# Antibody variants against a BetI family regulator from Actinoplanes

The target, a BetI family transcriptional regulator: MTTSPTPPRRRDAARTRQLLLDVARRRFATAGYAETTVRHIADEAGVNVALISRYFVNKEGLFEAALKAGFAELRATAGDVTPGEVPETIAHQVIGQSTGAGPSNSLLLILRSSGDERADQIRLRFLHLFAEKLAKAALLQGGDPDILRAQILLSTAIGLTLMRAAHLEPLASASAEDLIAPIREIVEVLIKKNHS

The starting antibody Fv: VH: QVELVQSGAEVKKPGESLKISCKGSGYTFTDHYIGWVRQAPGKGLEWMGIIDPDDSDTSYSPSFQGQVTISADKSISTAYLQWSSLKASDTAMYYCARGLTKSDPWNFDYWGQGTLVTVSS VL: DIALTQPASVSGSPGQSITISCTGTSSDVGRYNSFSWYQQHPGKAPKLMIYEVNKRPSGVSNRFSGSKSGNTASLTISGLQAEDEADYYCSSSQFPKFRNVFGGGTKLTVL

Co-folded model of the target and the binder:
């Protein structure tokens, strides 16, 4: 118990918002956007559905928050990455995102079609924004980032993760050390030496 | 209830530095992009650039790249526009504006009141 | 680069309908339904009137409507009122890039 009480509503509000977001991420990832209602999410979280309107405006706003959180999770595990560290980072992400019985909820949310055209358009916007941010982060010496090459590299990392989660051997059993050299070869082809 | 409040008008000389601010309230600050728009006296609107306050990722118009710095401090819900060395041609009204949604940084639904910057010798 | 061309001015009488055009220099303009319109009264900040070609934010009168045809967006104001006198700017984005472009603006005069 703290010696200086803080109004419970602010701490409760932040906790409630996060709980709603966590439930939404899982339900959207597993059941899909079209099959999930804001009432389903509120009921599972044990809160009034009106709080979704307060915190997220509507179902679309909640979905956008869920997508943003999923991308933030992927970026947090990458940390500050130099171009020379990109192959190691990809290898560790591939392993970390494919452990367990299948792809993580964050990856499912980002990649799988929702069965709803509007939700798929929102997801595509986030993929474009994420790829743009990654392309900028991968370039250290300036110049326009090659977005297509960054998207291909992202697709390679995602494909490795999905095929590993599908138990494709020897990929599924490969260690991070086993993956680094082949991934480095791909990265070097796609990103070329930063323009001496 | 959503509100963007900008810092007050500035009168500066060429070569001086300046940092102006835009404080957001009434919404979750990190859930929306913040953009900056310039309007020279008697002229139209010019898009300068945009920031995601959650991770400070910033993009600039080619015309303003290297000319200004856009930044944010999410702990106090504030975005900034900064010059290291002002020019007379920087005299303008500067607006901050909020992106419509987390996935739409291109449309601005709420605008600050503007900060007039006057640069003259 | 995409540029947006608007007429410098338009005028109309109270009660009339008027249309302001915004034409892009490339056929890719508006491909992602990115056209928006802003109203600016003298000394005031711009206000978003239309986004995604034809959507109105909450609180914007249904007298304002938007459309597009090819690379030209149109803002239509029906039942023209004195308070509609303002400058109007269209904008378009280069989605998925983080770039916007504004048109040069159109001064609407209510006679």
């Amino acid at each position: 118990m703290t010696t200086s009480p803080t109004p419970p509503r602010r701490r409760d509000a932040a906790r409630t918002r996060q709980l709603l977001l966590d439930v939404a991420r899982r339900r959207f990832a597993t059941a899909g956007y079209a099959e999930t209602t804001v009432r389903h999410i509120a009921d599972e979280a044990g809160v009034n559905v009106a709080l979704i309107s307060r915190y997220f405006v509507n179902k679309e706003g909640l979905f956008e928050a869920a997508l943003k959180a999923g991308f933030a999770e992927l970026r947090a595990t990458a940390g500050d990455v130099t171009p020379g560290e990109v192959p190691e980072t990809i290898a560790h992400q591939v392993i970390g995102q494919s452990t367990g019985a299948g792809p993580s909820n964050s990856l499912l949310l980002i990649l799988r079609s929702s069965g709803d055209e509007r939700a798929d358009q929102i997801r595509l916007r986030f993929l474009h924004l994420f790829a743009e941010k990654l392309a900028k982060a991968a370039l250290l010496q300036g110049g326009d980032p090659d977005i297509l090459r960054a998207q291909i590299l992202l697709s390679t990392a995602i494909g490795l993760t999905l095929m590993r989660a599908a138990h494709l051997e020897p990929l599924a059993s490969a260690s991070a050390e086993d993956l680094i050299a082949p991934i480095r070869e791909i990265v070097e082809v796609l990103i070329k030496k930063n323009h001496s | 209830q959503v509100e963007l409040v900008q810092s007050g008008a500035e009168v500066k000389k060429p070569g001086e530095s300046l940092k102006i601010s835009c404080k957001g309230s009434g919404y979750t600050f990190t859930d929306h992009y913040i953009g900056w728009v310039r309007q020279a006296p008697g002229k139209g609107l010019e898009w300068m650039g945009i920031i995601d306050p959650d991770d400070s990722d910033t993009s600039y118009s080619p015309s303003f790249q290297g000319q200004v710095t856009i930044s944010a401090d999410k702990s106090i819900s504030t975005a900034y526009l900064q010059w290291s060395s002002l020019k007379a041609s920087d005299t303008a009204m500067y607006y901050c504006a909020r992106g419509l949604t987390k996935s739409d940084p291109w449309n601005f639904d709420y605008w600050g009141q503007g900060t007039l910057v006057t640069v003259s010798s | 680069d995409i540029a947006l061309t608007q007429p410098a001015s338009v005028s109309g009488s109270p009660g009339q309908s008027i249309t302001i055009s915004c034409t892009g220099t490339s056929s890719d303009v508006g491909r992602y339904n990115s056209f928006s319109w802003y109203q600016q009264h003298p000394g005031k900040a711009p206000k978003l009137m239309i986004y995604e070609v034809n959507k109105r934010p909450s609180g914007v009168s249904n007298r304002f409507s938007g459309s597009k045809s090819g690379n030209t967006a149109s803002l239509t104001i029906s039942g023209l009122q004195a308070e509609d006198e303002a400058d109007y700017y269209c904008s378009s984005s280069q989605f998925p890039k983080f770039r916007n472009v504004f048109g040069g603006g159109t001064k609407l005069t209510v006679l």

Residues are numbered sequentially along each chain, with no antibody numbering scheme. All structures and outcomes here came from computer models, and none was checked by experiment.

The site was largely helical and rich in charge. Target Arg17, Lys68, Arg75, Lys133 and Lys136 met aspartates from the heavy-chain loops CDR-H1 and CDR-H2. CDR-H3 lay against target Glu64, Arg125 and the hydrophobic pair Phe126 and Leu129, while the light chain reached target Arg125, Leu129 and Glu132. Each candidate was made from the best design so far, called the reference, and compared with it.

## Tyrosine in place of heavy-chain Ser103

With tyrosine in place of Ser103 in CDR-H3, the candidate came out behind in the prediction. The serine had hydrogen-bonded to target Glu64 while resting against target Arg125 and Phe126. Tyrosine also has a hydroxyl, but carries it beyond a bulky ring, which probably did not suit the space. The variant could not be placed reliably, so crowding remained an inference. Serine stayed.

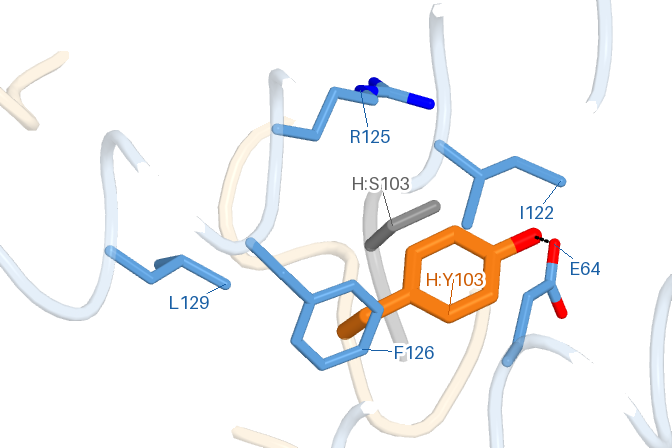
Tyrosine in place of heavy-chain Ser103, with the old side chain in gray, the new one in orange, and target Glu64, Ile122, Arg125, Phe126 and Leu129 in blue. Each close-up shows one of several predicted models, with close polar atoms joined by dashes; only those that persist from model to model count as bonds in the text.

## Glutamate in place of heavy-chain Asp54, threonine in place of light-chain Pro96

This candidate combined glutamate in place of Asp54 in CDR-H2 with threonine in place of Pro96 in CDR-L3, and the modelled interface improved. The aspartate had leaned on target Lys68, which the longer glutamate only grazed. The proline had brushed target His128, whereas threonine lay just within reach of target Pro145, Asp146 and Ile147. Elsewhere, heavy-chain Trp106 lost its packing against target Leu129, and heavy-chain Asp57 came near the similarly charged target Glu132.

These contacts did not explain the gain. Replacing proline frees the backbone and restores an amide hydrogen, which may have helped CDR-L3 settle, but neither change was tried alone. Both went into the new reference.

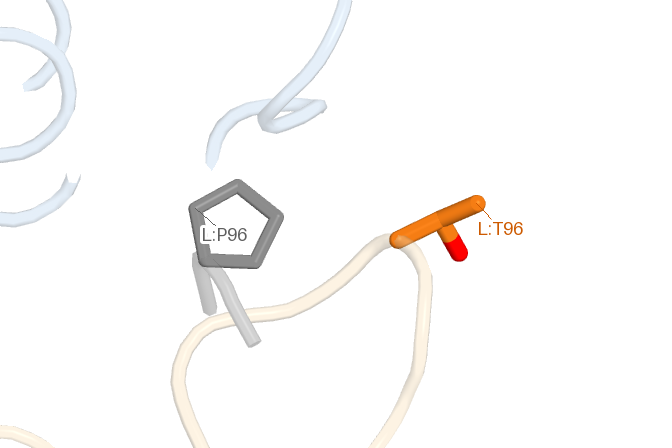
Threonine in place of light-chain Pro96, with the old binder laid onto the new pose and no target residue near enough to draw.

## Asparagine in place of heavy-chain Tyr33

Asparagine in place of Tyr33 in CDR-H1 left the candidate far behind in the prediction. In the reference, the tyrosine lay against target Leu129. A short, polar amide would struggle to cover a leucine as an aromatic ring can, so lost packing was a plausible cause, although the model gave no trustworthy pose to inspect. The change was dropped.

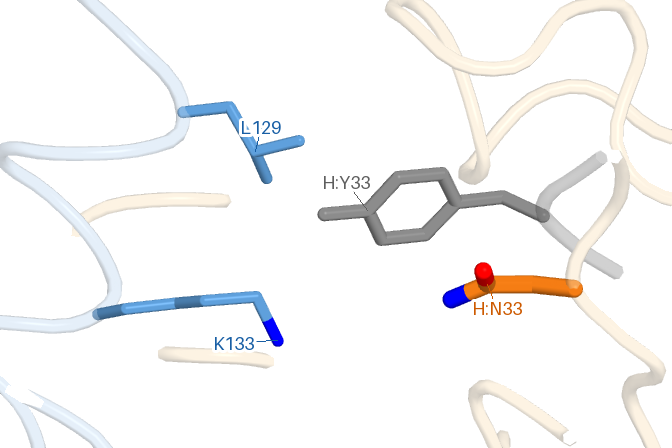
Asparagine in place of heavy-chain Tyr33, beside target Leu129 and Lys133.

## Arginine in place of light-chain Phe98

The modelled interface deteriorated sharply with arginine in place of Phe98 in CDR-L3. The phenyl ring had sat against target Leu129 and Glu132. Arginine might seem a good partner for that glutamate, but it replaced a hydrophobic surface with a positive charge near target Lys133 and Lys136. Either effect could have hurt, and the new contacts were too uncertain to read. Phenylalanine was kept.

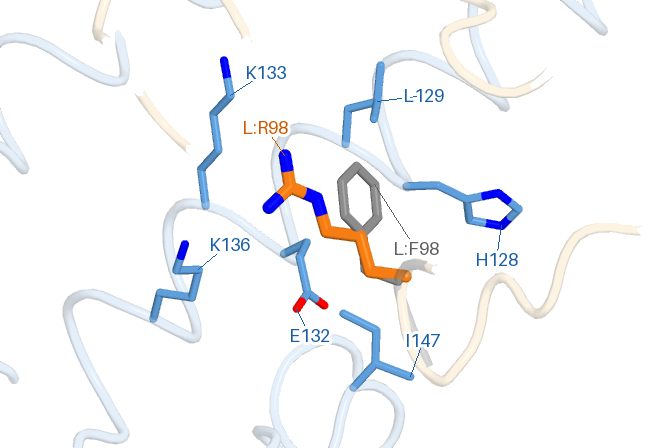
Arginine in place of light-chain Phe98, with target His128, Leu129, Glu132, Lys133, Lys136 and Ile147.

## Isoleucine in place of heavy-chain Ser103, glycine in place of light-chain Arg31

Isoleucine in place of Ser103 in CDR-H3, together with glycine in place of Arg31 in CDR-L1, came out behind in the prediction. The serine had touched target Phe126 and hydrogen-bonded through its backbone to target Glu64. The arginine had no consistent target contact.

No dependable pose emerged. Branched isoleucine may have crowded CDR-H3, or glycine may have loosened CDR-L1; the pairing left the cause open. Neither change was carried forward.

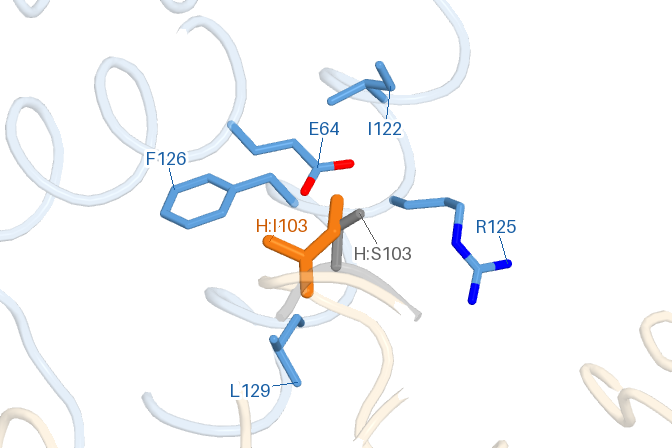
Isoleucine in place of heavy-chain Ser103, among target Glu64, Ile122, Arg125, Phe126 and Leu129.

## Valine in place of heavy-chain Tyr33

With valine in place of Tyr33, the modelled interface deteriorated greatly, and the binder's placement was uncertain. Valine is hydrophobic, yet it evidently could not substitute for the ring against target Leu129. Taken with the asparagine result, this suggested that the position needed tyrosine's reach or broad face. The reference stood.

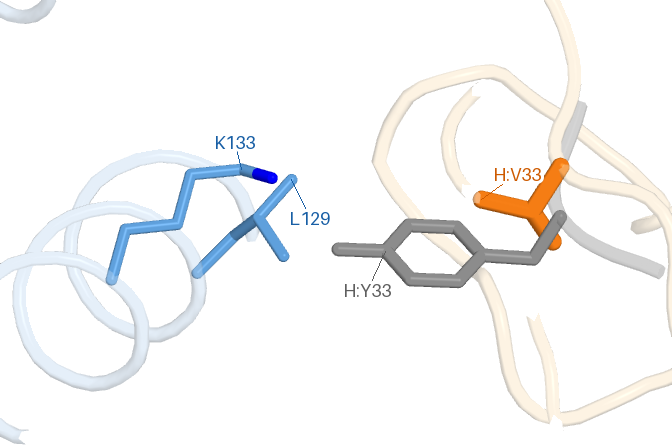
Valine in place of heavy-chain Tyr33, with target Leu129 and Lys133.

## Glycine in place of heavy-chain Asp31

The candidate carrying glycine in place of Asp31 in CDR-H1 fell far behind in the prediction. This aspartate formed a salt bridge with target Lys68 in the reference, having paired with target Arg17 at the start. Glycine removed the charge and added backbone freedom. Both could have mattered beside these basic residues, but there was no reliable structure to distinguish them. Aspartate was retained.

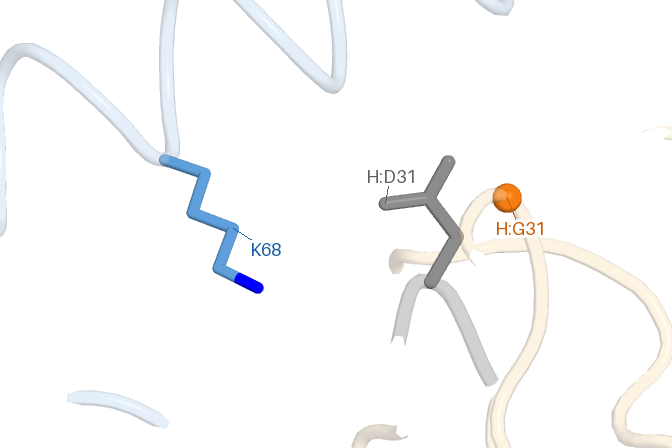
Glycine in place of heavy-chain Asp31, near target Lys68.

## Glycine in place of heavy-chain Ser59

Glycine in place of Ser59 in CDR-H2 came out about level in the prediction. The serine's hydrogen bond to target Lys136 gave way to a faint contact, while heavy-chain Glu54 gained packing against target Lys68. The bond may have been worth little, since that lysine had other partners, or the new packing may have offset its loss. The reference kept serine.

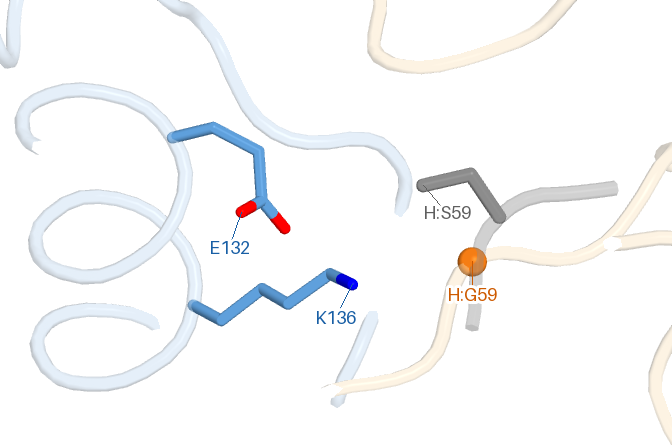
Glycine in place of heavy-chain Ser59, with target Glu132 and Lys136.

## Leucine in place of light-chain Phe95

With leucine in place of Phe95 in CDR-L3, the candidate came out ahead in the prediction. Phenylalanine had made no persistent contact with the target, and leucine only skimmed target His128 and Ile147. Meanwhile, heavy-chain Thr30 lost its backbone hydrogen bond to target Lys68, and heavy-chain Lys102 stopped packing against target Glu64.

The contacts offered no clear explanation, though a smaller hydrophobic side chain may have let the loop sit more comfortably. This candidate became the reference.

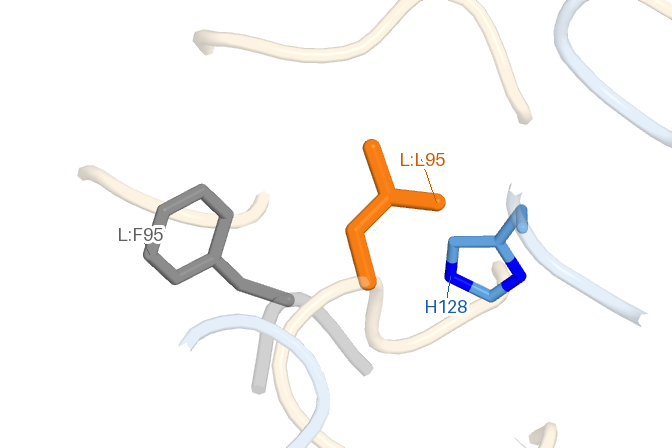
Leucine in place of light-chain Phe95, next to target His128.

## Proline in place of heavy-chain Lys102

Proline in place of Lys102 in CDR-H3 improved the modelled interface greatly. The lysine had lain against target Lys68 and Phe126, with a backbone hydrogen bond to target Glu64. Proline nestled against those same residues without that bond.

The surrounding network shifted as well. Heavy-chain Asp31 moved its salt bridge from target Lys68 to Arg17, and heavy-chain Thr28 gained a hydrogen bond to that arginine. Heavy-chain Asp52 took over from heavy-chain Glu54 in pairing with target Lys68. Proline plausibly helped by removing a positive charge from a basic neighbourhood and by holding the loop in a suitable shape. It was carried forward.

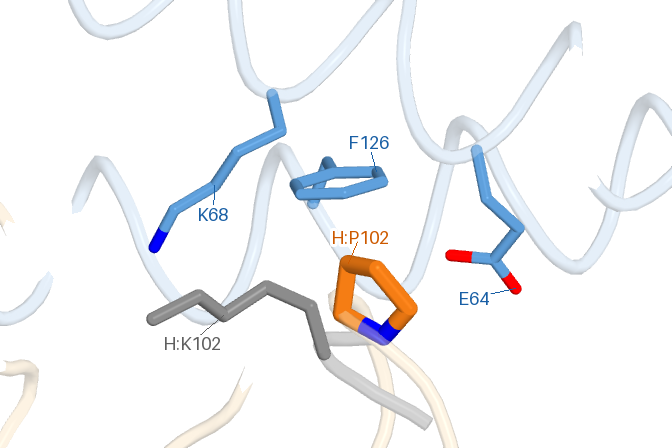
Proline in place of heavy-chain Lys102, with target Glu64, Lys68 and Phe126.

## Threonine in place of heavy-chain Pro102

Putting threonine in place of Pro102 set the candidate behind in the prediction. Threonine restored the backbone hydrogen bond to target Glu64 and still touched target Lys68 and Phe126. Heavy-chain Thr30 and Asp31 regained their bonds to target Lys68. However, heavy-chain Thr28 lost its hydrogen bond to target Arg17, heavy-chain Asp52 its salt bridge to target Lys68, and heavy-chain Glu54 its packing against target Ala72.

Because threonine is also neutral, proline's advantage probably went beyond charge removal to its shape or rigidity. Proline remained.

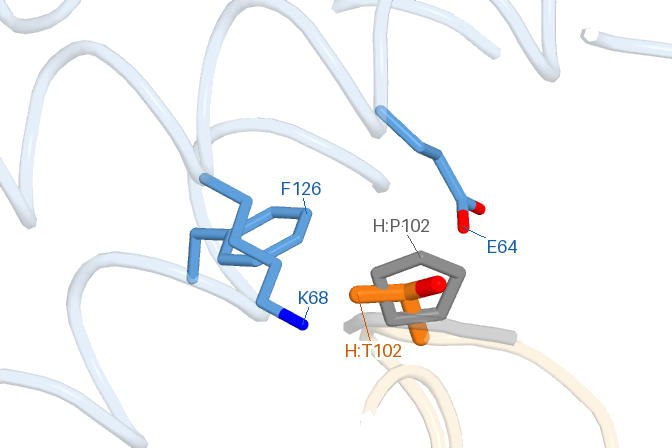
Threonine in place of heavy-chain Pro102, with target Glu64, Lys68 and Phe126.

## Lysine in place of heavy-chain Ser103

The modelled interface deteriorated severely with lysine in place of Ser103. In this reference, serine hydrogen-bonded to target Glu64 through both backbone and side chain, bonded to target Arg125, and touched target Phe126. The variant yielded no credible pose. Since tyrosine and isoleucine were also larger than serine, limited room was the simplest common explanation, perhaps compounded here by repulsion from target Arg125. The change was discarded.

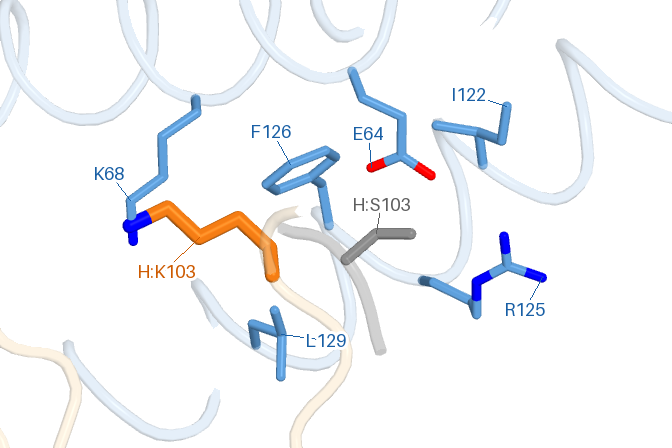
Lysine in place of heavy-chain Ser103, laid onto the earlier design's pose, with target Glu64, Lys68, Ile122, Arg125, Phe126 and Leu129.

## Glutamine in place of light-chain Glu52

Glutamine in place of Glu52 in CDR-L2 left the prediction essentially unchanged. The salt bridge to target Arg125 dwindled to a slight contact with the neutral amide. Salt bridges can contribute little when water solvates the separate charges nearly as well, which may have applied here. Glutamate stayed in the reference.

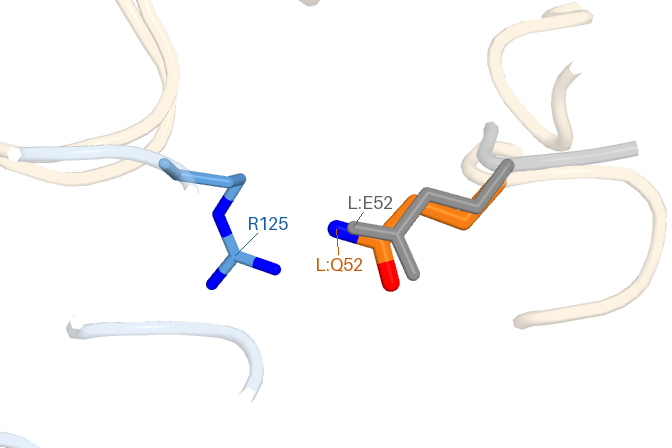
Glutamine in place of light-chain Glu52, beside target Arg125.

## Glutamine in place of heavy-chain Asp57

With glutamine in place of Asp57 in CDR-H2, the candidate finished roughly even in the prediction. Aspartate had formed salt bridges with target Lys133 and Lys136, but also sat near the negative charge of target Glu132. Glutamine still lay against target Lys133 and hydrogen-bonded to it, while heavy-chain Ser59 lost a hydrogen bond to target Glu132. Lost attraction and relieved repulsion may have cancelled out. The change was not adopted.

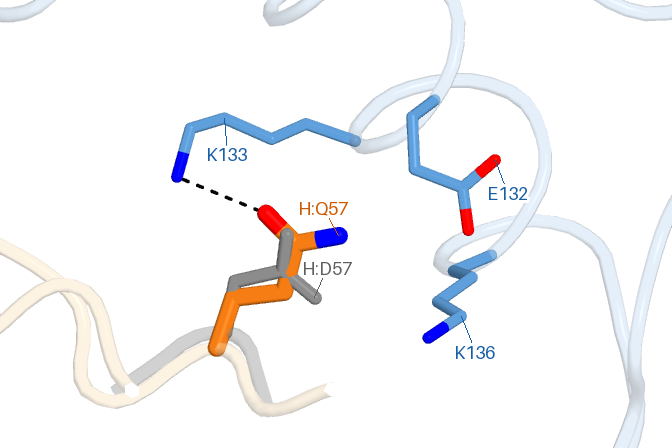
Glutamine in place of heavy-chain Asp57, with target Glu132, Lys133 and Lys136.

## The best design and what the predictions favored

The best design overall was the candidate that introduced heavy-chain Pro102: VH: QVELVQSGAEVKKPGESLKISCKGSGYTFTDHYIGWVRQAPGKGLEWMGIIDPEDSDTSYSPSFQGQVTISADKSISTAYLQWSSLKASDTAMYYCARGLTPSDPWNFDYWGQGTLVTVSS VL: DIALTQPASVSGSPGQSITISCTGTSSDVGRYNSFSWYQQHPGKAPKLMIYEVNKRPSGVSNRFSGSKSGNTASLTISGLQAEDEADYYCSSSQLTKFRNVFGGGTKLTVL

It came out far ahead of the start in the prediction, with a confidently modelled interface. Its new residues were heavy-chain Glu54 and Pro102 and light-chain Leu95 and Thr96.

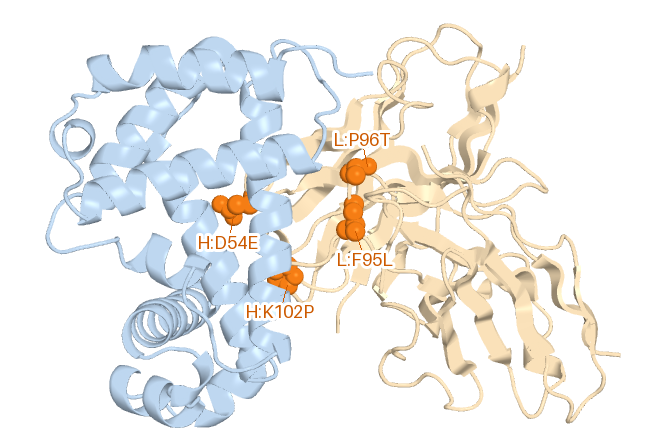
The whole final complex, with the target in pale blue, the binder in pale orange and the side chains that differ from the start as orange spheres.

The predictions favored acidic side chains facing the target's basic residues. Heavy-chain Asp31, finally paired with target Arg17, did not tolerate glycine. Heavy-chain Asp52 and Asp55 between them engaged target Lys68, Arg75 and Lys133, and light-chain Lys97 and Arg99 paired with target Asp144, though none of these binder positions was varied.

Around target Leu129, the models preferred aromatic rings at heavy-chain 33 and light-chain 98. Against target Glu64 and Phe126, they preferred a compact CDR-H3, with rigid proline at heavy-chain 102 and small, hydrogen-bonding serine at 103. Leucine was favored over phenylalanine at light-chain 95. Light-chain Thr96, whose backbone ended up bonded to that of target Ile147, was supported only jointly with heavy-chain Glu54.

The polar contacts of heavy-chain Asp57 and Ser59 and light-chain Glu52 could each be altered at little predicted cost. The changes to avoid, according to these models, were enlarging heavy-chain 103, shrinking heavy-chain 33, stripping the side chain from heavy-chain 31, and placing positive charge at heavy-chain 102 or 103 or light-chain 98.